# Mutating a nanobody against a DUF5655 domain-containing protein

The surface covered by this nanobody is a compact patch formed mainly by two helical segments and the short loop between them, where nonpolar side chains lie among charged ones. It belongs to a DUF5655 domain-containing protein from unclassified Chloroflexota.

Target sequence: MSVGLFNDKTNPPSEAQVLEAVGPKVHLWKQLLQVLRSQYRVIEDFKYLYGKRYGWALRFRVKSQLLVSLFPTQGGFVAQVNLGPEDIEQALALNPSDNIQKAIERANPYPEGRWLFISIETEEDLRDVQRLVEMRARSKRLV

Starting nanobody sequence: QVQLQESGGGLVQAGGSLRLSCAASGNISSLTIVGWYRQAPGKEREFVAAISRNGDTSYADSVKGRFTISRDNAKNTVYLQMNSLKPEDTAVYYCASLVNDYWGQGTQVTVSS

The two are predicted to dock like this:
């Protein structure tokens, strides 16, 4: 099972295919894109990331650094936010939702931090992911 | 070429119910995701509910448990059943195709206290 729905490197999805895959959660997808585009100086591309177990994702980069990647799934999407160990500690101290806490716990704890893969199911999840993205942006001096 | 037309709005007292309809001029089954948004005076348009072609739904937190979105492809219509209405539900309600960005003209819902 891959993180994203579109896991064939030779078949990048169209925008319509992405939105159709996200399904009834497309309003959360659109809201996150609007926030990212309005608050950061992003460069966007669709990219096949990390191999067949992950797939095609919409990347948002600032100053050549990855800010966040969005993997469309069947009926939703997953946000990848990479955080350093101090940011992980700060995120946990903010009493995040169960969804965020579980994403942190599932992630491999490397010395440089963790790759968080977060299913966005609710408006609360969207707000939590926005907070994590801002945390990364500050830590990487992208703002 | 699909056009969307809302109906069913009106004045209702708090605690009451309304059912909004969104009729499509074309085949609504060709629209993969149809949703309802609302806009109160002086506020930004906000999401209310969405339904996919296969019937999967999503709701804004503010309306969960009170509003139900449904679709009837044979009647070429999407519905929003609004129960337990509150004054803060007062808005113009818009039907939209979320993949294609087709929007209806809106229908006014006014909930008096």
């Amino acid at each position: 099972m891959s993180v994203g729905l579109f896991n064939d490197k030779t078949n990048p999805p169209s925008e319509a295919q992405v939105l159709e895959a996200v399904g009834p959660k497309v309003h959360l997808w659109k809201q996150l894109l609007q926030v990212l585009r309005s608050q950061y100086r992003v460069i966007e591309d669709f990219k096949y990331l990390y191999g067949k177990r992950y797939g095609w994702a919409l990347r948002f980069r600032v100053k050549s650094q990855l800010l966040v990647s969005l993997f469309p799934t069947q009926g939703g999407f997953v946000a990848q936010v990479n955080l350093g160990p101090e940011d992980i500690e700060q995120a946990l101290a903010l009493n995040p939702s169960d969804n965020i806490q579980k994403a942190i716990e599932r992630a491999n704890p490397y010395p440089e931090g963790r790759w968080l893969f977060i299913s966005i199911e609710t408006e609360e999840d969207l707000r939590d992911v926005q907070r994590l993205v801002e945390m990364r942006a500050r830590s990487k001096r992208l703002v | 070429q699909v056009q969307l037309q809302e109906s069913g709005g009106g004045l209702v007292q708090a605690g009451g119910s309304l059912r909004l309809s969104c009729a499509a001029s074309g085949n609504i089954s060709s629209l993969t995701i149809v949703g309802w948004y609302r806009q109160a005076p002086g506020k930004e348009r906000e999401f209310v509910a969405a339904i996919s072609r296969n019937g999967d739904t999503s709701y804004a937190d503010s309306v969960k448990g009170r509003f139900t979105i449904s679709r009837d492809n044979a009647k070429n219509t999407v519905y929003l059943q609004m129960n337990s209405l509150k004054p803060e539900d007062t808005a113009v309600y818009y039907c939209a195709s979320l993949v294609n960005d087709y929007w209806g003209q809106g229908t006014q819902v006014t909930v008096s206290s």

All structures and outcomes here come from computational prediction, and none from binding experiments. Residues are numbered sequentially along each chain, without an antibody numbering scheme. Each variant is built on, and compared with, the best design so far, called the incumbent.

## Leu98 to Ile

The Leu98 to Ile form of the binder is predicted to grip the target far less tightly. Leu98, in the binding loop CDR3, rests against target Val26 and makes a backbone hydrogen bond to target Lys30. With isoleucine, no reliable complex emerges. The two residues are isomers, so side-chain shape probably matters here as well as hydrophobicity. The starting design remains the incumbent.

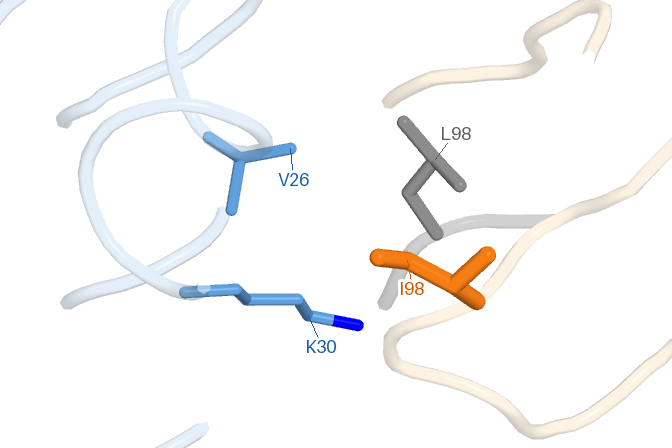
Leu98 to Ile is overlaid on the earlier pose near target Val26 and Lys30, with the old side chain gray, the new one orange and target residues blue. Throughout, dashed lines are the polar contacts of just the one model drawn; the discussion ignores those that don't recur across predictions.

## Leu98 to Tyr

Swap Leu98 to Tyr and the nanobody ends up a much weaker binder in the prediction. Its placement becomes uncertain, leaving no dependable counterpart to the contacts with target Val26 and Lys30. A large, rigid ring may fit poorly where leucine sits, and Leu98 stays.

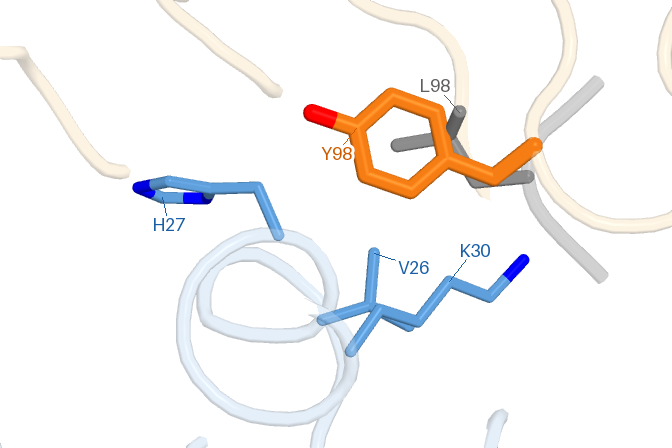
Leu98 to Tyr is shown with target Val26, His27 and Lys30.

## Ala50 to Arg

Incorporating Ala50 to Arg is expected to reduce affinity sharply. Ala50, in CDR2, lies against Pro24 of the target loop, whereas the arginine variant has no trustworthy bound position. A long cationic side chain plausibly crowds the loop and may be repelled by target Lys25. The mutation is dropped.

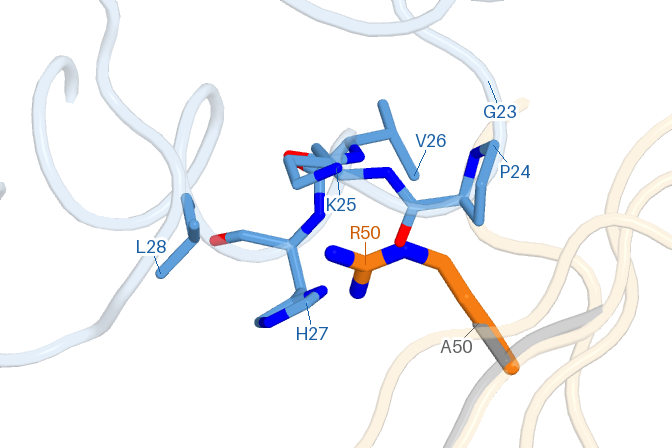
Ala50 to Arg is overlaid on the earlier pose beside target Gly23 through Leu28.

## Thr32 to Pro, Ile33 to Val and Val99 to Ile

Binding is modelled for Thr32 to Pro, Ile33 to Val and Val99 to Ile, which together neither help nor hurt appreciably. In CDR1, proline preserves the contact of Thr32 with target Glu20, while the shorter Val33 keeps target Gly23 but loses Val26. In CDR3, residue 99 trades target Ala16 for Leu19, and elsewhere binder Ser58 gains contact with target Lys25. These gains and losses may offset one another, and none of the mutations is kept.

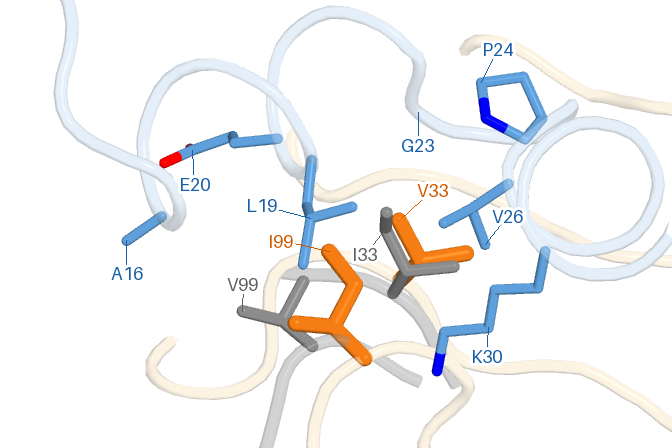
Ile33 to Val and Val99 to Ile appear with target residues including Ala16, Leu19, Gly23 and Val26.

## Ser58 to Arg

Modelling Ser58 to Arg suggests much poorer binding to the target. The small CDR2 serine sits against target Pro24, and with arginine the binder cannot be placed with confidence. Added bulk, or a positive charge near target Lys25, could be responsible. The incumbent is unchanged.

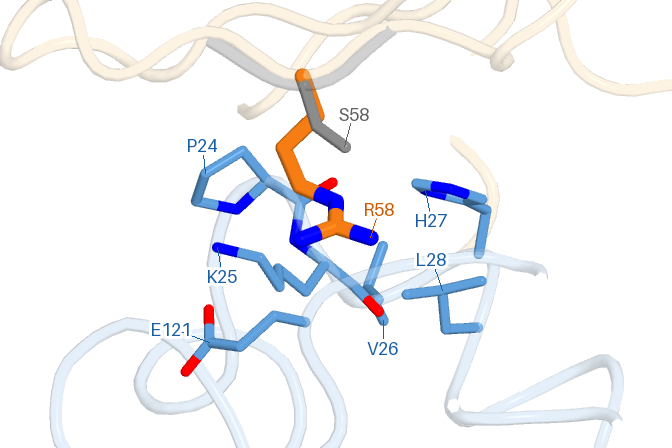
Ser58 to Arg is overlaid on the earlier pose near target Pro24 through Leu28 and Glu121.

## Ile33 to Leu, Thr57 to Ile and Leu98 to Glu

The form carrying Ile33 to Leu, Thr57 to Ile and Leu98 to Glu is predicted to hold the target far less tightly. In the incumbent, Ile33 touches target Gly23 and shares target Val26 with Leu98, while Thr57 in CDR2 only grazes target Pro24. The variant yields no reliable complex and is discarded. A carboxylate against nonpolar Val26 is a plausible cause, although the three effects cannot be separated.

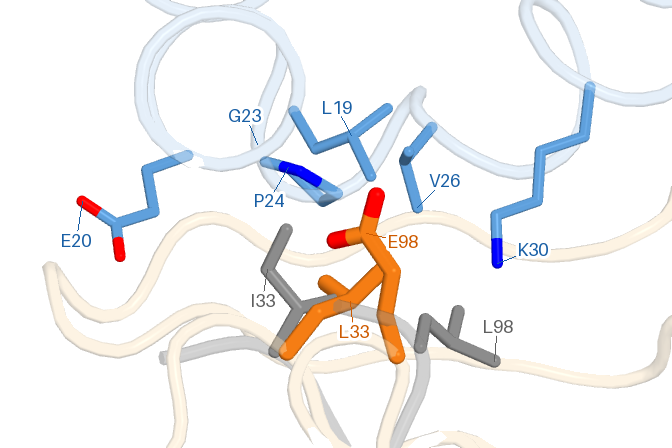
Ile33 to Leu and Leu98 to Glu are overlaid on the earlier pose near target Gly23, Val26 and Lys30.

## Asn100 to Tyr

Swap Asn100 to Tyr and the nanobody is predicted to become a much stronger binder. Asn100 in CDR3 has no persistent contact with the target, but tyrosine reaches target Ala16. Its neighbour Val99, already against Ala16, now also meets target Leu19. The broad ring probably extends the nonpolar coverage of this helix and may help settle CDR3 against it. This variant becomes the incumbent.

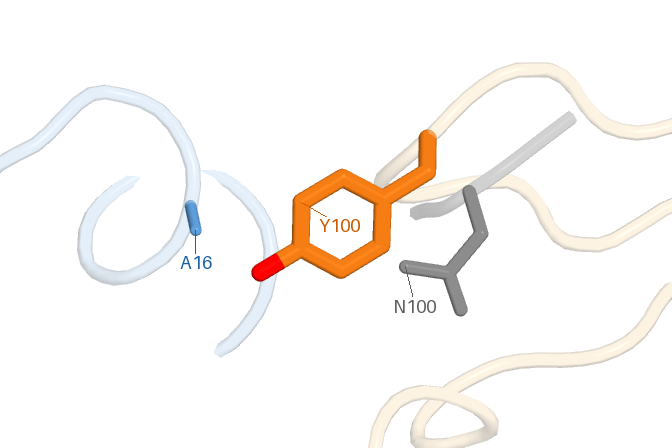
Asn100 to Tyr is shown with target Ala16.

## Ser52 to Thr

Incorporating Ser52 to Thr is expected to boost affinity. Serine at this CDR2 position hardly reaches target Pro24, whereas threonine lies against both Gly23 and Pro24. Hydrogen bonds also appear from binder Thr32 to target Glu20 and from binder Ser58 to the Pro24 backbone, although binder Ala50 loses its packing against that proline. The extra methyl group seems to improve the fit around the target loop. Thr52 is carried forward with Tyr100.

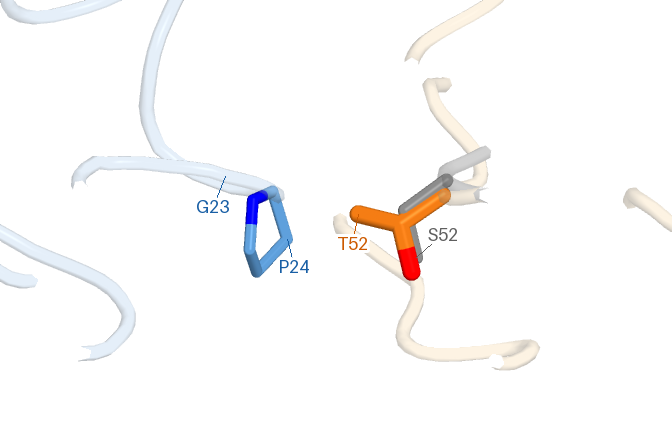
Ser52 to Thr is shown with target Gly23 and Pro24.

## Leu31 to Thr, Asn54 to Gly and Ser58 to Asp

Binding is computed for Leu31 to Thr, Asn54 to Gly and Ser58 to Asp, which together help. Positions 31 in CDR1 and 54 in CDR2 make no stable target contact before or after. Asp58 gives up the serine's hydrogen bond to the target Pro24 backbone but still touches that residue. It also lies against target Lys25 and His27, forming a salt bridge with the lysine and a hydrogen bond with the histidine. Charge complementarity is an attractive explanation, though this variant alone cannot apportion the credit. All three mutations enter the incumbent.

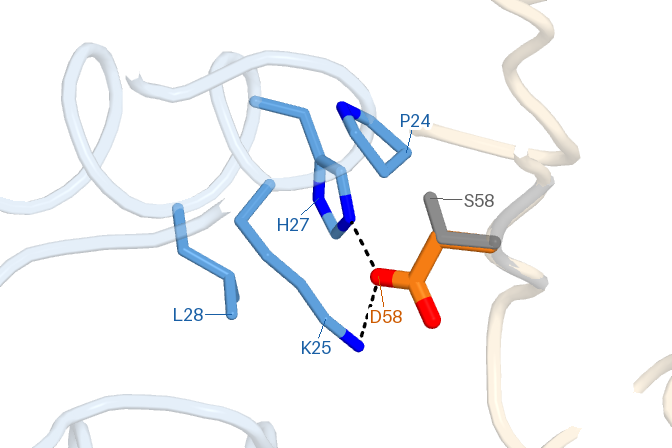
Ser58 to Asp is shown with target Pro24, Lys25, His27 and Leu28.

## Ala50 to Ser, Val99 to Leu and Asp101 to Pro

Modelling Ala50 to Ser, Val99 to Leu and Asp101 to Pro suggests far poorer binding. In the incumbent, Ala50 skims target Pro24, Val99 covers target Ala16 and Leu19, and Asp101 in CDR3 forms a salt bridge with target Lys30. No dependable arrangement is found for the variant, which is set aside. Proline removes the charge needed for that bridge and may distort CDR3, but the other mutations could contribute.

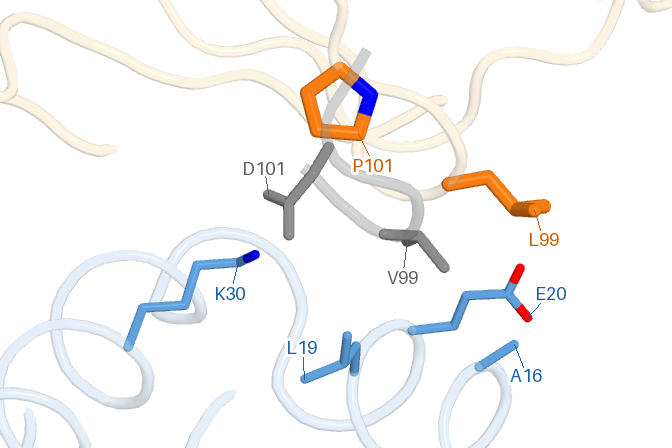
Val99 to Leu and Asp101 to Pro are overlaid on the earlier pose near target Ala16, Leu19, Glu20 and Lys30.

## Thr57 to Leu, Asp58 to Leu and Leu98 to Ile

The form with Thr57 to Leu, Asp58 to Leu and Leu98 to Ile is predicted to grip much less tightly, and its position on the target is unresolved. Thr57 has little contact to lose, but leucine at 58 cannot reproduce the aspartate's polar bonds to target Lys25 and His27. Leu98 to Ile, beside target Val26, is already damaging by itself in the starting design, so either of these two changes might suffice. The incumbent stands.

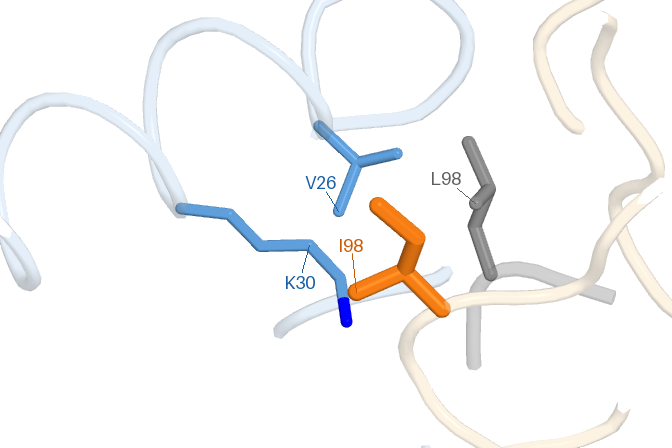
Leu98 to Ile is overlaid on the earlier pose beside target Val26 and Lys30.

## Ile33 to Val, Asp56 to Ser and Tyr100 to His

Swap Ile33 to Val, Asp56 to Ser and Tyr100 to His, and the nanobody is predicted to bind much like the incumbent. Val33 again keeps target Gly23 and loses Val26, Ser56 in CDR2 preserves the aspartate's contact with target Pro24, and His100 only brushes target Ala16. Binder Thr32 also loses its hydrogen bond to target Glu20, and the binder's framework residue Asp61 no longer rests against target Glu123. The contacts do not explain why these losses cost so little. The mutations are not adopted.

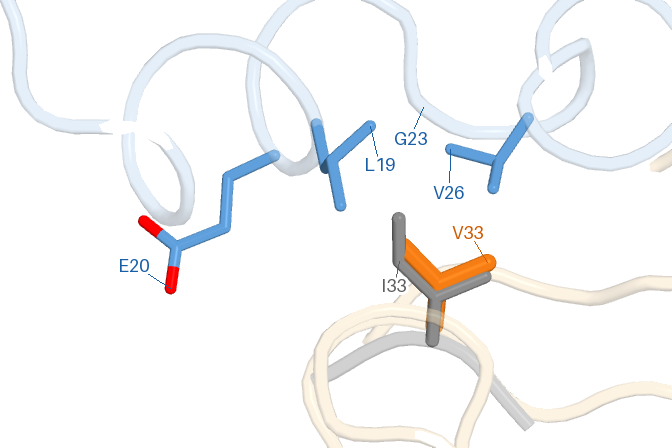
Ile33 to Val is shown with target Leu19, Glu20, Gly23 and Val26.

## Asp58 to Asn

Incorporating Asp58 to Asn is expected to reduce affinity greatly. Asparagine still touches target Pro24 and Lys25 and, like the earlier serine, hydrogen bonds to the Pro24 backbone. However, the salt bridge to Lys25 and the interactions with target His27 disappear, as does the packing of binder Asp61 against target Glu123. Because the two side chains are nearly the same size, this single change points to the carboxylate as the important feature. Asp58 is retained.

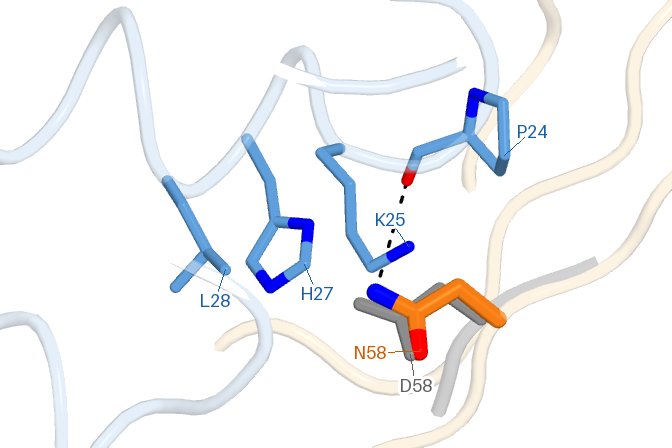
Asp58 to Asn is shown with target Pro24, Lys25, His27 and Leu28.

## Ile33 to Ala

Binding is modelled for Ile33 to Ala, which hurts it severely. Isoleucine spans target Gly23 and Val26, and with alanine no credible complex forms. Since valine is tolerated here in two combined variants, the position appears to accept modest shortening but to need more nonpolar bulk than a methyl group. Ile33 stays.

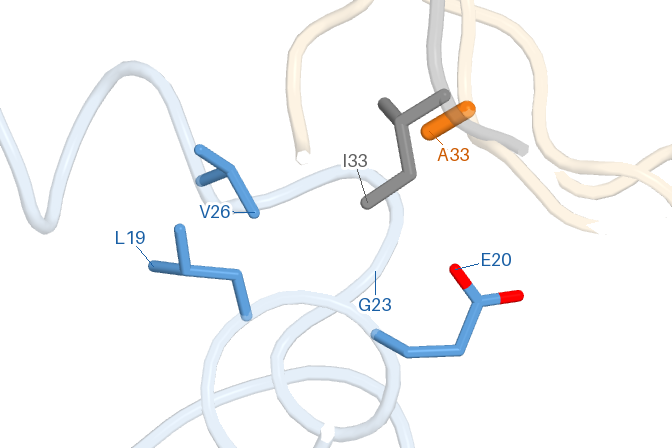
Ile33 to Ala is shown with target Leu19, Glu20, Gly23 and Val26.

## Tyr100 to Phe

Modelling Tyr100 to Phe suggests poorer binding to the target. Without its hydroxyl, the ring makes only glancing contact with target Ala16. Histidine loosens the same contact without an overall penalty, albeit alongside other mutations, so this packing may not be the whole explanation. An aromatic ring with a polar group may suit the site best, although no hydrogen bond from Tyr100 to the target is evident. The tyrosine is kept.

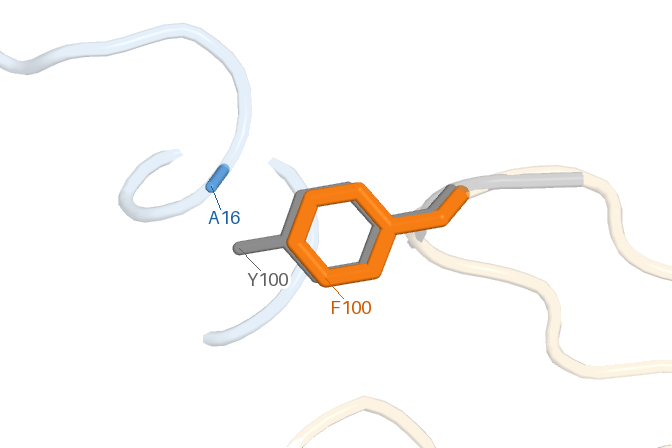
Tyr100 to Phe is shown with target Ala16.

## Val99 to Ile

The Val99 to Ile form of the binder is predicted to grip the target less tightly. Isoleucine keeps target Ala16 and Leu19 and also reaches Glu20, while binder Thr32 loses its hydrogen bond to that glutamate. The larger side chain may disturb this bond, which is absent from the starting design, where Ile99 is tolerated in combination. Yet the variant containing His100 loses the same bond at no clear cost, so the explanation is partial. Val99 remains.

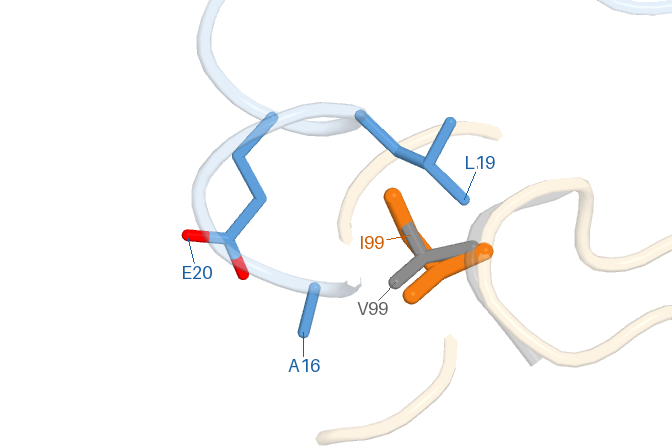
Val99 to Ile is shown with target Ala16, Leu19 and Glu20.

## Asp56 to Ser

Swap Asp56 to Ser and predicted binding ends up about the same as the incumbent's. Both side chains lie against target Pro24, which suggests that this contact does not depend on a negative charge. The incumbent keeps Asp56.

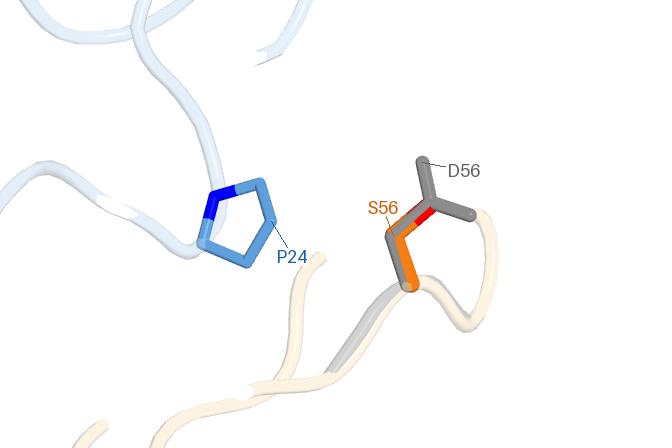
Asp56 to Ser is shown with target Pro24.

## The resulting design

The best design overall combines Leu31 to Thr, Ser52 to Thr, Asn54 to Gly, Ser58 to Asp and Asn100 to Tyr. It is predicted to bind far better than the starting nanobody, and its interface is modelled with confidence.

Final sequence: QVQLQESGGGLVQAGGSLRLSCAASGNISSTTIVGWYRQAPGKEREFVAAITRGGDTDYADSVKGRFTISRDNAKNTVYLQMNSLKPEDTAVYYCASLVYDYWGQGTQVTVSS

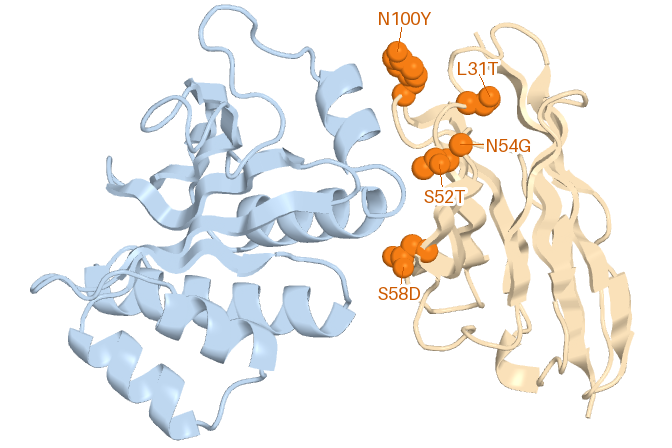
The whole final complex is shown with the target pale blue, the binder pale orange and the side chains that differ from the start as orange spheres.

## What the target asks of a binder

Around the target loop, the predictions favor compact CDR2 side chains: threonine at binder position 52 against target Gly23 and Pro24, and aspartate at 58 to engage target Lys25 and His27. Negative charge appears important at 58, whereas position 56 accepts serine as readily as aspartate. The binder's framework residue Phe47 also lies against His27, though its contribution is untested.

Along the helices, they favor closely fitted nonpolar groups flanked by polar ones. Binder Ile33 and Leu98 share target Val26, Val99 covers target Ala16 and Leu19, and Tyr100 adds a ring against Ala16. Binder Thr32 and Asp101 pair with target Glu20 and Lys30, respectively, although neither is varied alone.

The predictions argue against arginine at binder positions 50 and 58, a neutral amide at 58, alanine at 33 and tyrosine at 98. Even conservative mutations need care on this surface: Val99 to Ile and Tyr100 to Phe each weaken predicted binding, and Leu98 to Ile weakens it greatly.